# Mutational analysis of a minibinder against a *Devosia* DUF6950 protein

The target was a DUF6950 domain-containing protein from unclassified *Devosia*.

Target sequence: MQRKLIEFLHASAGRRFVLGQNDCCLLMADWWKAVHGVDPVPEWRGAYRTEAEKHALIEREGGLPAFINRLADAVGAKPTDSPAMGDIGIIDHNGVPYGAICTGTAGPAKCWAVRSETGIAFVTAPTVIAAWSIHE

Starting binder sequence: MSIQEELEKLKKQVEEGVVSKEIIELLESLQKKLIEEVVEADDADREKYEKLYNELQDEIQSAIAIVKEKLN

Structure prediction before any mutation:
């Protein structure tokens, strides 16, 4: 898990933010695919190019919680209250929800990787909205 | 040499017009080292490595972009 996460984050850090191809929601899907070999959302890649198109797509799915829950259900991801290294989730950072990957702990706090405009950024101790185990 | 010192050395080479695929590989190696430090850190150290990565990541990617542009 640790080595695979390092290699994934390194590869991801070299890619720019692109809505519908390489964004915060797709970061979680890319990681699931890297671990399990199955793309959980092949139909979403390239399906939107603007924030307005992304927002419309999410609203058609019933909002962000319903959208992410459907992705998790489709791949059999199990919810967790105690995310560990490699687990995926949605965090709240300054009032904005992000798809994220748990990178470990700092004492009682959880540490998370998110997609930024120029690559990957790390966030310590965000509010966790929901999380799922990367293991089946 | 620290990751910060090595980055400054590479940035100076790029500013002087020294560009190559090898410089990109060295910059990507620094980024990978920073990521390794975060993921492999003990709990007590992880936050400081996260801060260091967040401080340097944009500088590394900017330098890579400059080298890629000049190699085209």
């Amino acid at each position: 898990m640790q080595r695979k996460l390092i290699e994934f984050l390194h590869a991801s850090a070299g890619r720019r933010f692109v809505l519908g191809q390489n964004d915060c929601c797709l970061l979680m899907a890319d990681w699931w695919k890297a671990v399990h070999g199955v793309d959980p959302v092949p139909e979403w890649r390239g399906a939107y190019r603007t924030e307005a198109e992304k927002h419309a797509l999410i609203e058609r799915e019933g909002g962000l919680p319903a959208f992410i829950n459907r992705l998790a259900d489709a791949v059999g991801a199990k919810p967790t209250d105690s995310p560990a290294m490699g687990d995926i989730g949605i965090i709240d950072h300054n009032g904005v929800p992000y798809g994220a990957i748990c990178t470990g702990t700092a004492g009682p706090a959880k540490c998370w990787a998110v997609r930024s405009e120029t690559g990957i950024a790390f966030v310590t101790a965000p509010t966790v909205i929901a999380a799922w185990s990367i293991h089946e | 040499m620290s990751i910060q010192e090595e980055l400054e050395k590479l940035k100076k080479q790029v500013e002087e017009g020294v560009v190559s695929k090898e410089i990109i590989e060295l910059l990507e190696s620094l980024q990978k080292k920073l990521i390794e430090e975060v993921v492999e850190a003990d709990d007590a150290d992880r936050e400081k490595y996260e801060k260091l990565y967040n401080e340097l990541q944009d500088e590394i990617q900017s330098a890579i972009a400059i080298v890629k542009e000049k190699l085209n």

All structures and outcomes described here were predicted computationally, and none was tested experimentally.

## 1. Mutant I35K/D43Y

Introducing I35K and D43Y into the starting binder greatly decreased its predicted affinity, and no reliable complex emerged. Ile35, in binder helix 2, had rested against target Ile6, Leu9 and His10, while Asp43, in helix 3, had hydrogen-bonded to target Thr105. A charge on that largely nonpolar patch was probably costly, although the bulky tyrosine may have contributed.

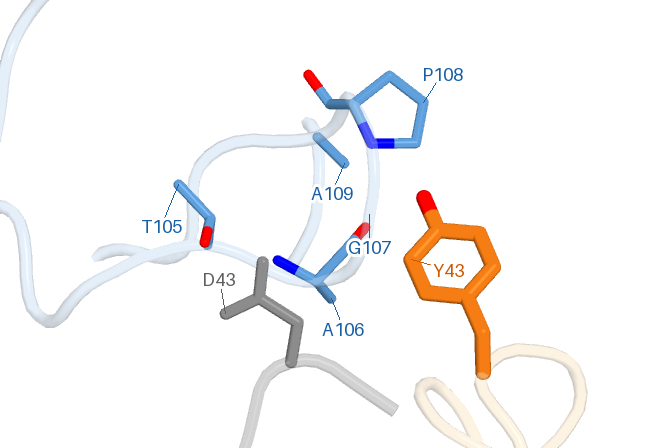
D43Y overlaid on the earlier pose near target Thr105 to Ala109, with the old side chain gray, the new one orange and target residues blue. The close-ups each come from a single predicted structure, whose polar contacts are dashed; the description keeps to bonds found in a majority of the models.

## 2. Mutant I35E/E50D

The model indicated severely impaired binding for I35E with E50D. No dependable pose was found. Glutamate again brought a charge to target Ile6 and Leu9, and the shorter Asp50 may have fallen short of target Cys111, Phe122 and Thr124, which binder Glu50 had reached.

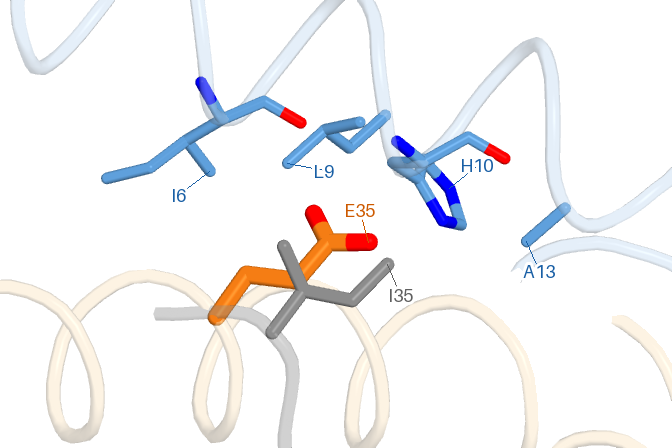
I35E overlaid on the earlier pose beside target Ile6, Leu9, His10 and Ala13.

## 3. Mutant E50Y/Q57T

With E50Y and Q57T, the binder was predicted to bind about as tightly, and neither mutation was kept. Like glutamate, Tyr50 lay against target Cys111 and Phe122 and hydrogen-bonded to Thr124, suggesting that a negative charge was unnecessary there. Binder Thr57 lost the glutamine's hydrogen bonds to target Thr118 and only grazed Ile120. Opposing effects could have cancelled.

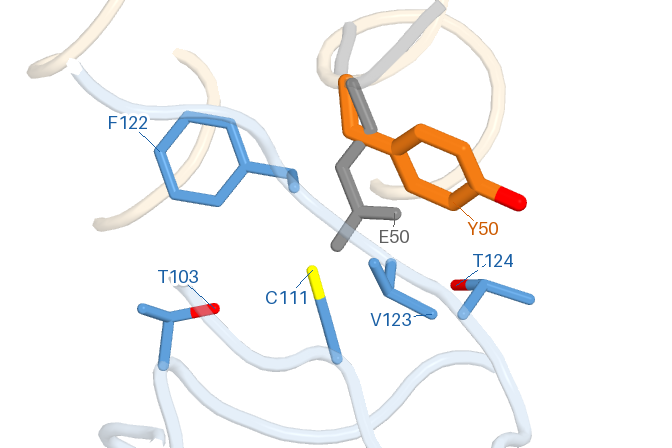
E50Y with target Cys111, Phe122 and Thr124.

## 4. Mutant R46E

Introducing R46E sharply lowered the computed affinity and left the pose uncertain. Arg46, in binder helix 3, had stretched across target Gly104, Thr105 and Cys111 and hydrogen-bonded to the Thr105 backbone. Glutamate is shorter and cannot donate to a backbone carbonyl, which may explain the loss.

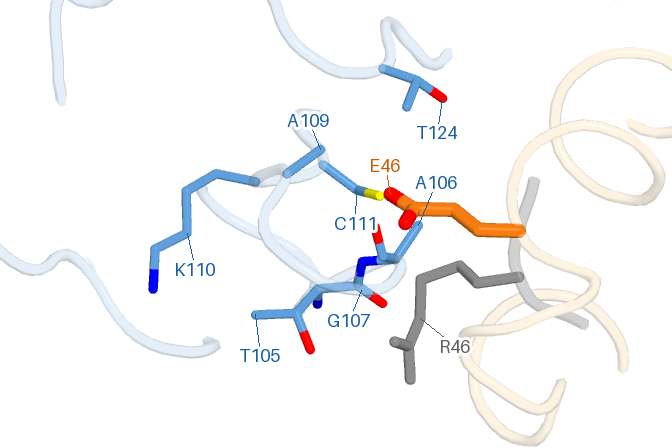
R46E overlaid on the earlier pose near target Thr105, Ala106 and Cys111.

## 5. Mutant Y53F

Modelling of Y53F showed essentially unaltered binding, so the starting design was retained. The binder's ring still met target Ile120 and Phe122. The hydroxyl's hydrogen bond to the Ile120 backbone disappeared, but binder Gln57 formed one instead, so the hydroxyl seemed dispensable.

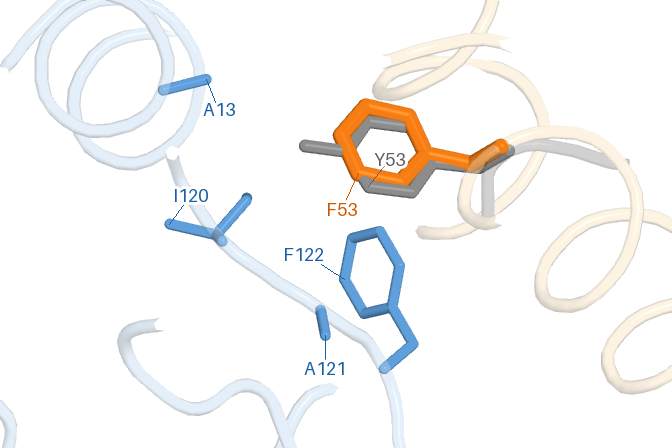
Y53F with target Ala13, Ile120, Ala121 and Phe122.

## 6. Mutant I35M/N54S

With I35M and N54S, the binder appeared in the model to bind far less tightly. It could not be placed reliably. Methionine kept binder position 35 nonpolar but lacked isoleucine's branched shape, while serine may have been too short to replace Asn54's hydrogen bond to the target Phe122 backbone. Either could have been responsible.

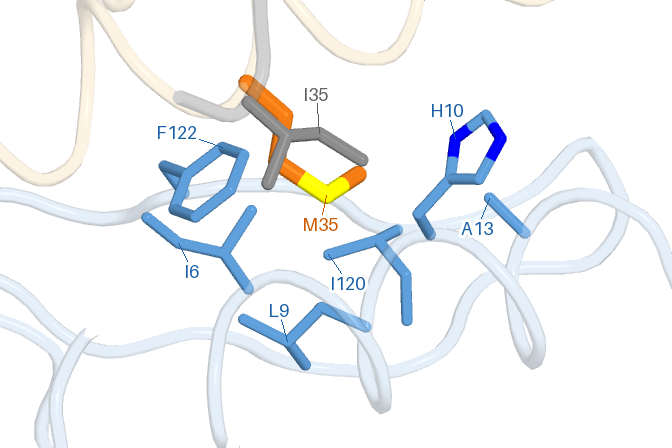
I35M among target Ile6, Leu9, His10 and Phe122.

## 7. Mutant V38I/E40A

Introducing V38I and E40A decreased the predicted affinity. In binder helix 2, Ile38 preserved valine's contact with target Phe122, whereas Ala40 gave up the salt bridge to target Arg3 and the contact with Ile6, and scarcely reached Gln2. The contacts pointed to position 40, although that mutation was not isolated.

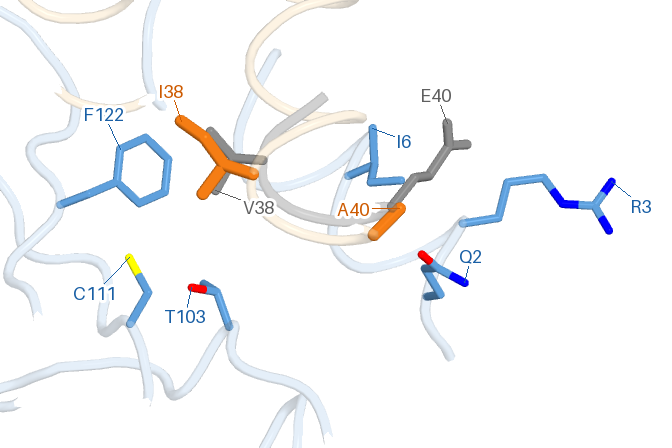
E40A and V38I with target Gln2, Arg3, Ile6 and Phe122.

## 8. Mutant D58A

The computed result for D58A was little change in binding, and it was not adopted. Asp58, in binder helix 3, had hydrogen-bonded to Thr118 in a target loop, whereas alanine made no lasting contact. That bond apparently added little.

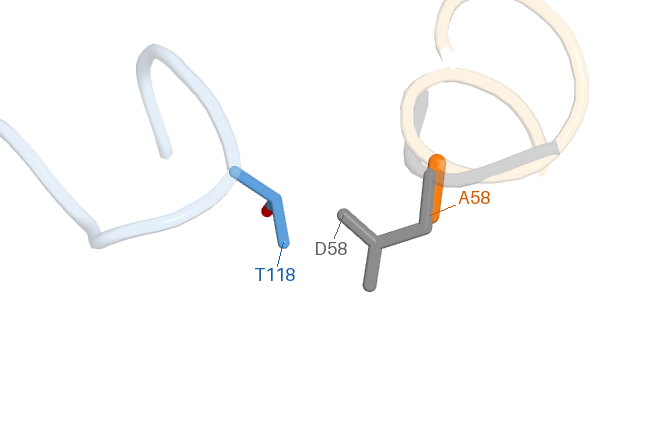
D58A beside target Thr118.

## 9. Mutant V38D/E40D

With V38D and E40D, the binder was expected to bind much more weakly, and no convincing complex formed. Binder Asp38 would present a carboxylate to the nonpolar ring of target Phe122, and the shortened Asp40 might miss target Arg3. The two effects could not be separated.

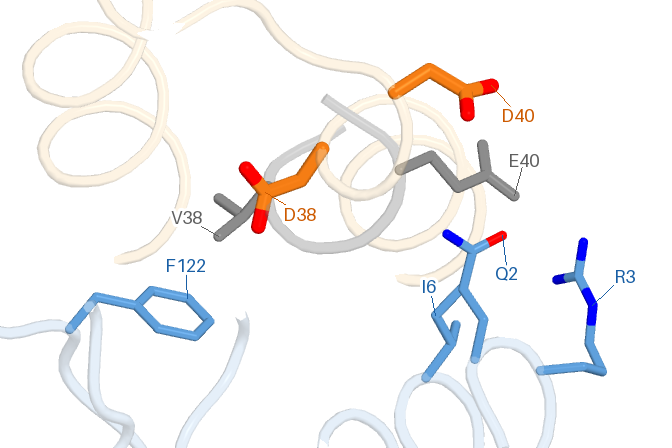
E40D and V38D overlaid on the earlier pose near target Gln2, Arg3, Ile6 and Phe122.

## 10. Mutant D43Q

Introducing D43Q reduced the modelled affinity. The longer side chain left target Thr105 for Ala106 and Gly107, hydrogen-bonding to the Gly107 backbone. Binder Arg46 also lost its packing against Thr105, and binder Val39 its backbone hydrogen bond to target Gln2. The new loop contacts seemed a poor exchange.

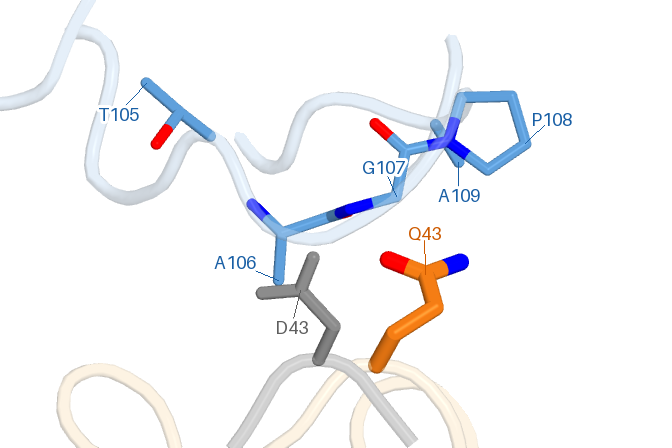
D43Q alongside target Thr105, Ala106 and Gly107.

## 11. Mutant E40V/D43V

The model reported impaired binding for E40V with D43V. Binder Val40 touched target Gln2 but lost Arg3 and Ile6, while Val43 abandoned target Thr105 and merely brushed Ala109. Valine can form neither a salt bridge nor a side-chain hydrogen bond, so both mutations plausibly contributed.

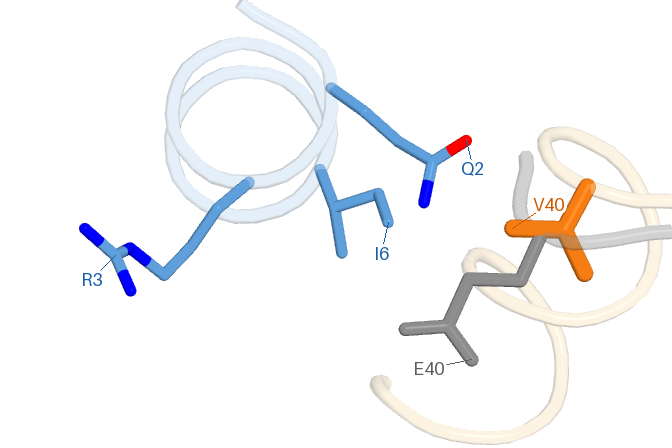
E40V with target Gln2, Arg3 and Ile6.

## 12. Mutant V39S

With V39S, the binder was predicted to bind far less tightly, with no trustworthy pose. Val39, in binder helix 2, had nestled among target Gln2, Ile6 and Met85. Serine could in principle keep the backbone hydrogen bond to Gln2, so the loss of nonpolar bulk was the likelier cause.

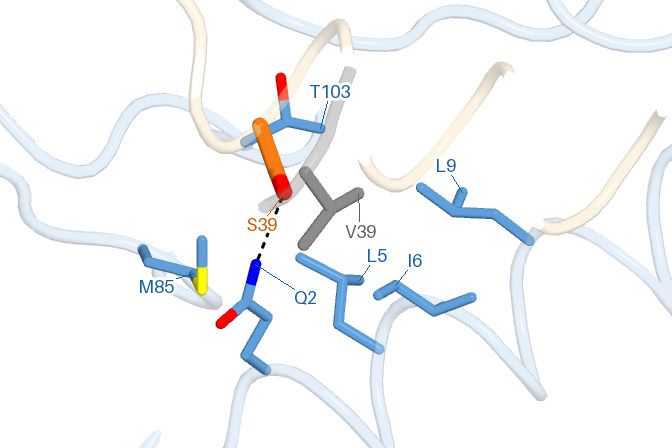
V39S among target Gln2, Leu5, Ile6 and Met85.

## 13. Mutant V39T/N54Y

Introducing V39T and N54Y caused a large fall in predicted affinity, and the binder's placement became uncertain. Threonine matches valine's shape but would bring a hydroxyl toward target Ile6 and Met85. Binder Tyr54 also replaced the small amide that had bonded to the target Phe122 backbone, so polarity at position 39 could not be blamed alone.

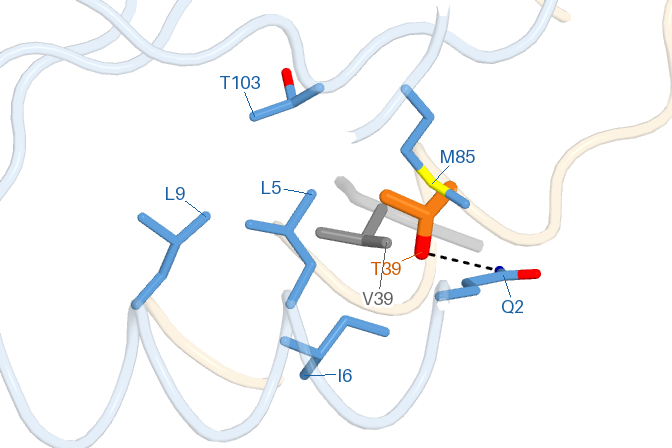
V39T among target Gln2, Leu5, Ile6 and Met85.

## 14. Mutant Y53F/D58P

Modelling of Y53F with D58P showed improved binding, and this mutant became the best design so far. Binder Phe53 stayed against target Ile120 and Phe122, Pro58 lightly touched target Thr118, and binder Asn54 gained contact with target Ala121. Hydrogen bonds from binder Val39 and Asp43 were lost, so the contacts did not readily explain the gain. Because Y53F alone and D58A had been neutral, proline may have reshaped helix 3 favorably, either alone or together with Phe53.

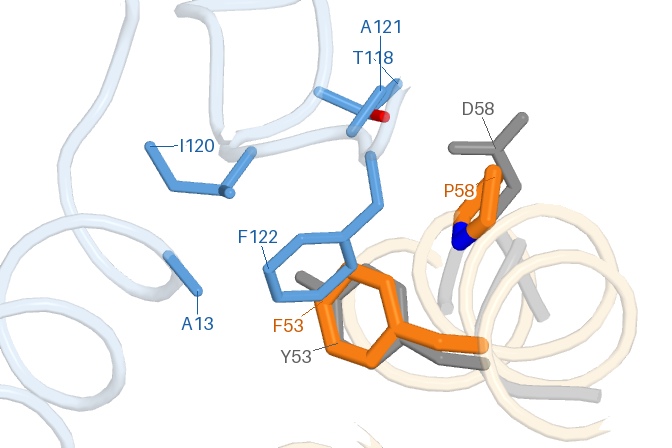
Y53F and D58P with target Thr118, Ile120, Ala121 and Phe122.

## 15. Mutant Q31N/E40D

With Q31N and E40D added to the Y53F/D58P design, the binder was computed to bind much less tightly. In binder helix 2, Asn31 lost the glutamine's hydrogen bonds to target His10 and made only glancing contact with His10 and Ala13. Binder Asp40 traded contact with target Ile6 for a hydrogen bond to Gln2. Binder Gln57 also lost hydrogen bonds to target Ala13 and Thr118. Both new side chains were shorter, suggesting that reach mattered at one or both positions.

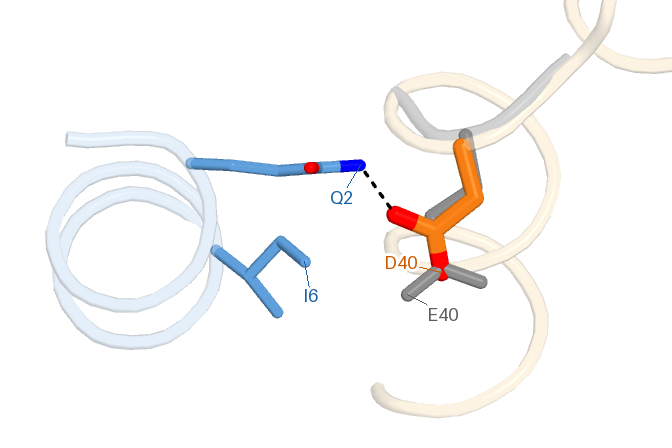
E40D with target Gln2 and Ile6.

## 16. Mutant R46A

Introducing R46A into the best design so far greatly decreased its predicted affinity, and no reliable pose remained. Binder Arg46 had contacted only target Cys111 in that design, which scarcely accounted for so large a loss. Together with R46E, this suggested a need for arginine's length or positive charge.

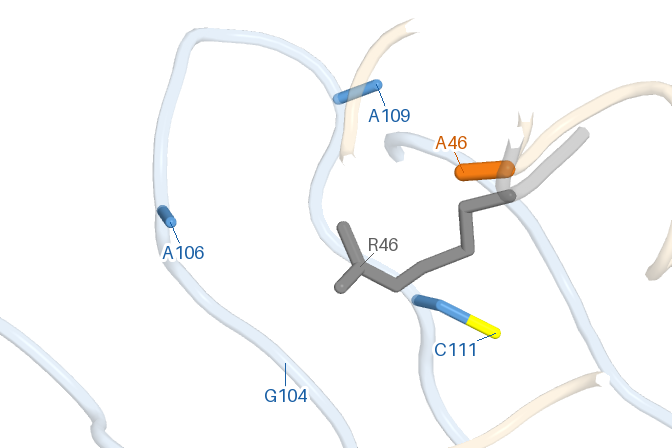
R46A overlaid on the earlier pose near target Gly104, Ala106 and Cys111.

## 17. Mutant N54V

The model indicated strongly impaired binding for N54V and gave no dependable complex. Asn54, in binder helix 3, had touched target Ala121 and hydrogen-bonded to the backbone of Phe122 in a target strand. Valine's side chain cannot make that bond, and serine or tyrosine in the earlier mutants may have lacked the geometry for it.

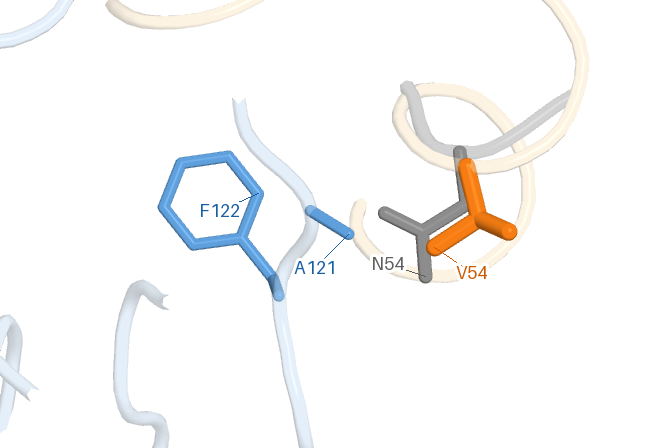
N54V overlaid on the earlier pose beside target Ala121 and Phe122.

## 18. Mutant Q31R

With Q31R, the binder was predicted to bind more tightly, and the mutation was carried forward. Binder Arg31 kept a hydrogen bond to target His10 and the contact with Ala13, but not the bond to the His10 backbone. Elsewhere, binder Val39 and Asp43 regained their hydrogen bonds to target Gln2 and Thr105, and binder Glu40 again touched Gln2. The benefit may therefore have come from better seating of the whole binder.

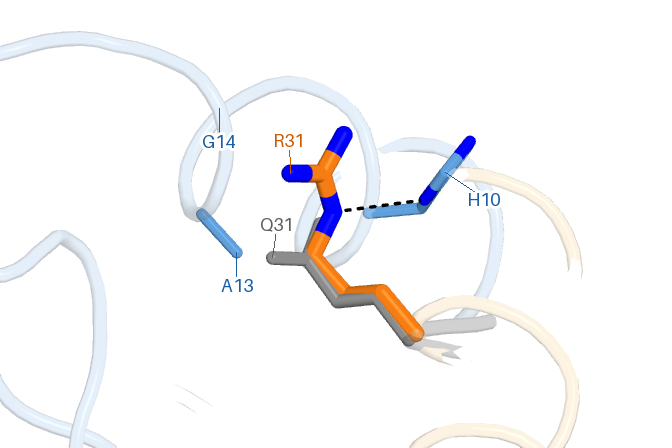
Q31R with target His10, Ala13 and Gly14.

## The final design and the target's preferences

The best design overall combined Q31R, Y53F and D58P. Its interface was modelled with confidence, and its predicted binding was far better than that of the starting design.

Final binder sequence: MSIQEELEKLKKQVEEGVVSKEIIELLESLRKKLIEEVVEADDADREKYEKLFNELQPEIQSAIAIVKEKLN

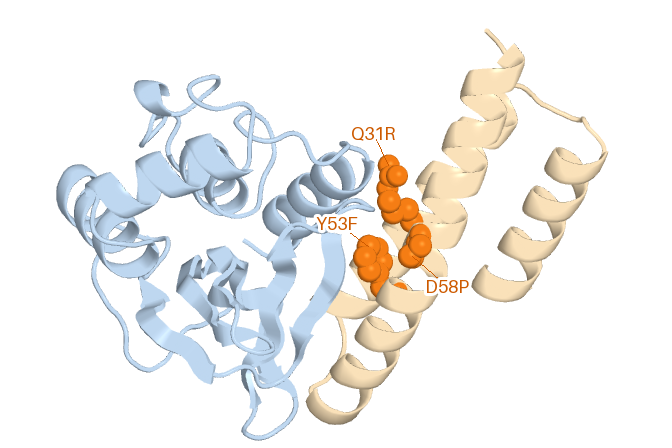
The final complex, with the target pale blue, the binder pale orange and the side chains that differ from the start as orange spheres.

The predictions favored a nonpolar core of binder Ile35 and Val39 against target Ile6, Leu9 and Met85, with binder Val38 and an aromatic residue at 53 covering target Phe122. Around it, they favored particular polar side chains on the binder: arginine at 31 for target His10, glutamate at 40 near Arg3, aspartate at 43 for Thr105, arginine at 46 over Cys111 and asparagine at 54 for the Phe122 backbone. Binder positions 50, 57 and 58 appeared more tolerant, and proline at 58 was favored in the company of Phe53.

Single mutations argued most directly against serine at binder position 39, glutamine at 43, glutamate or alanine at 46 and valine at 54. Paired mutations suggested, less conclusively, avoiding charges at 35 and 38 and shorter side chains at 31 and 40.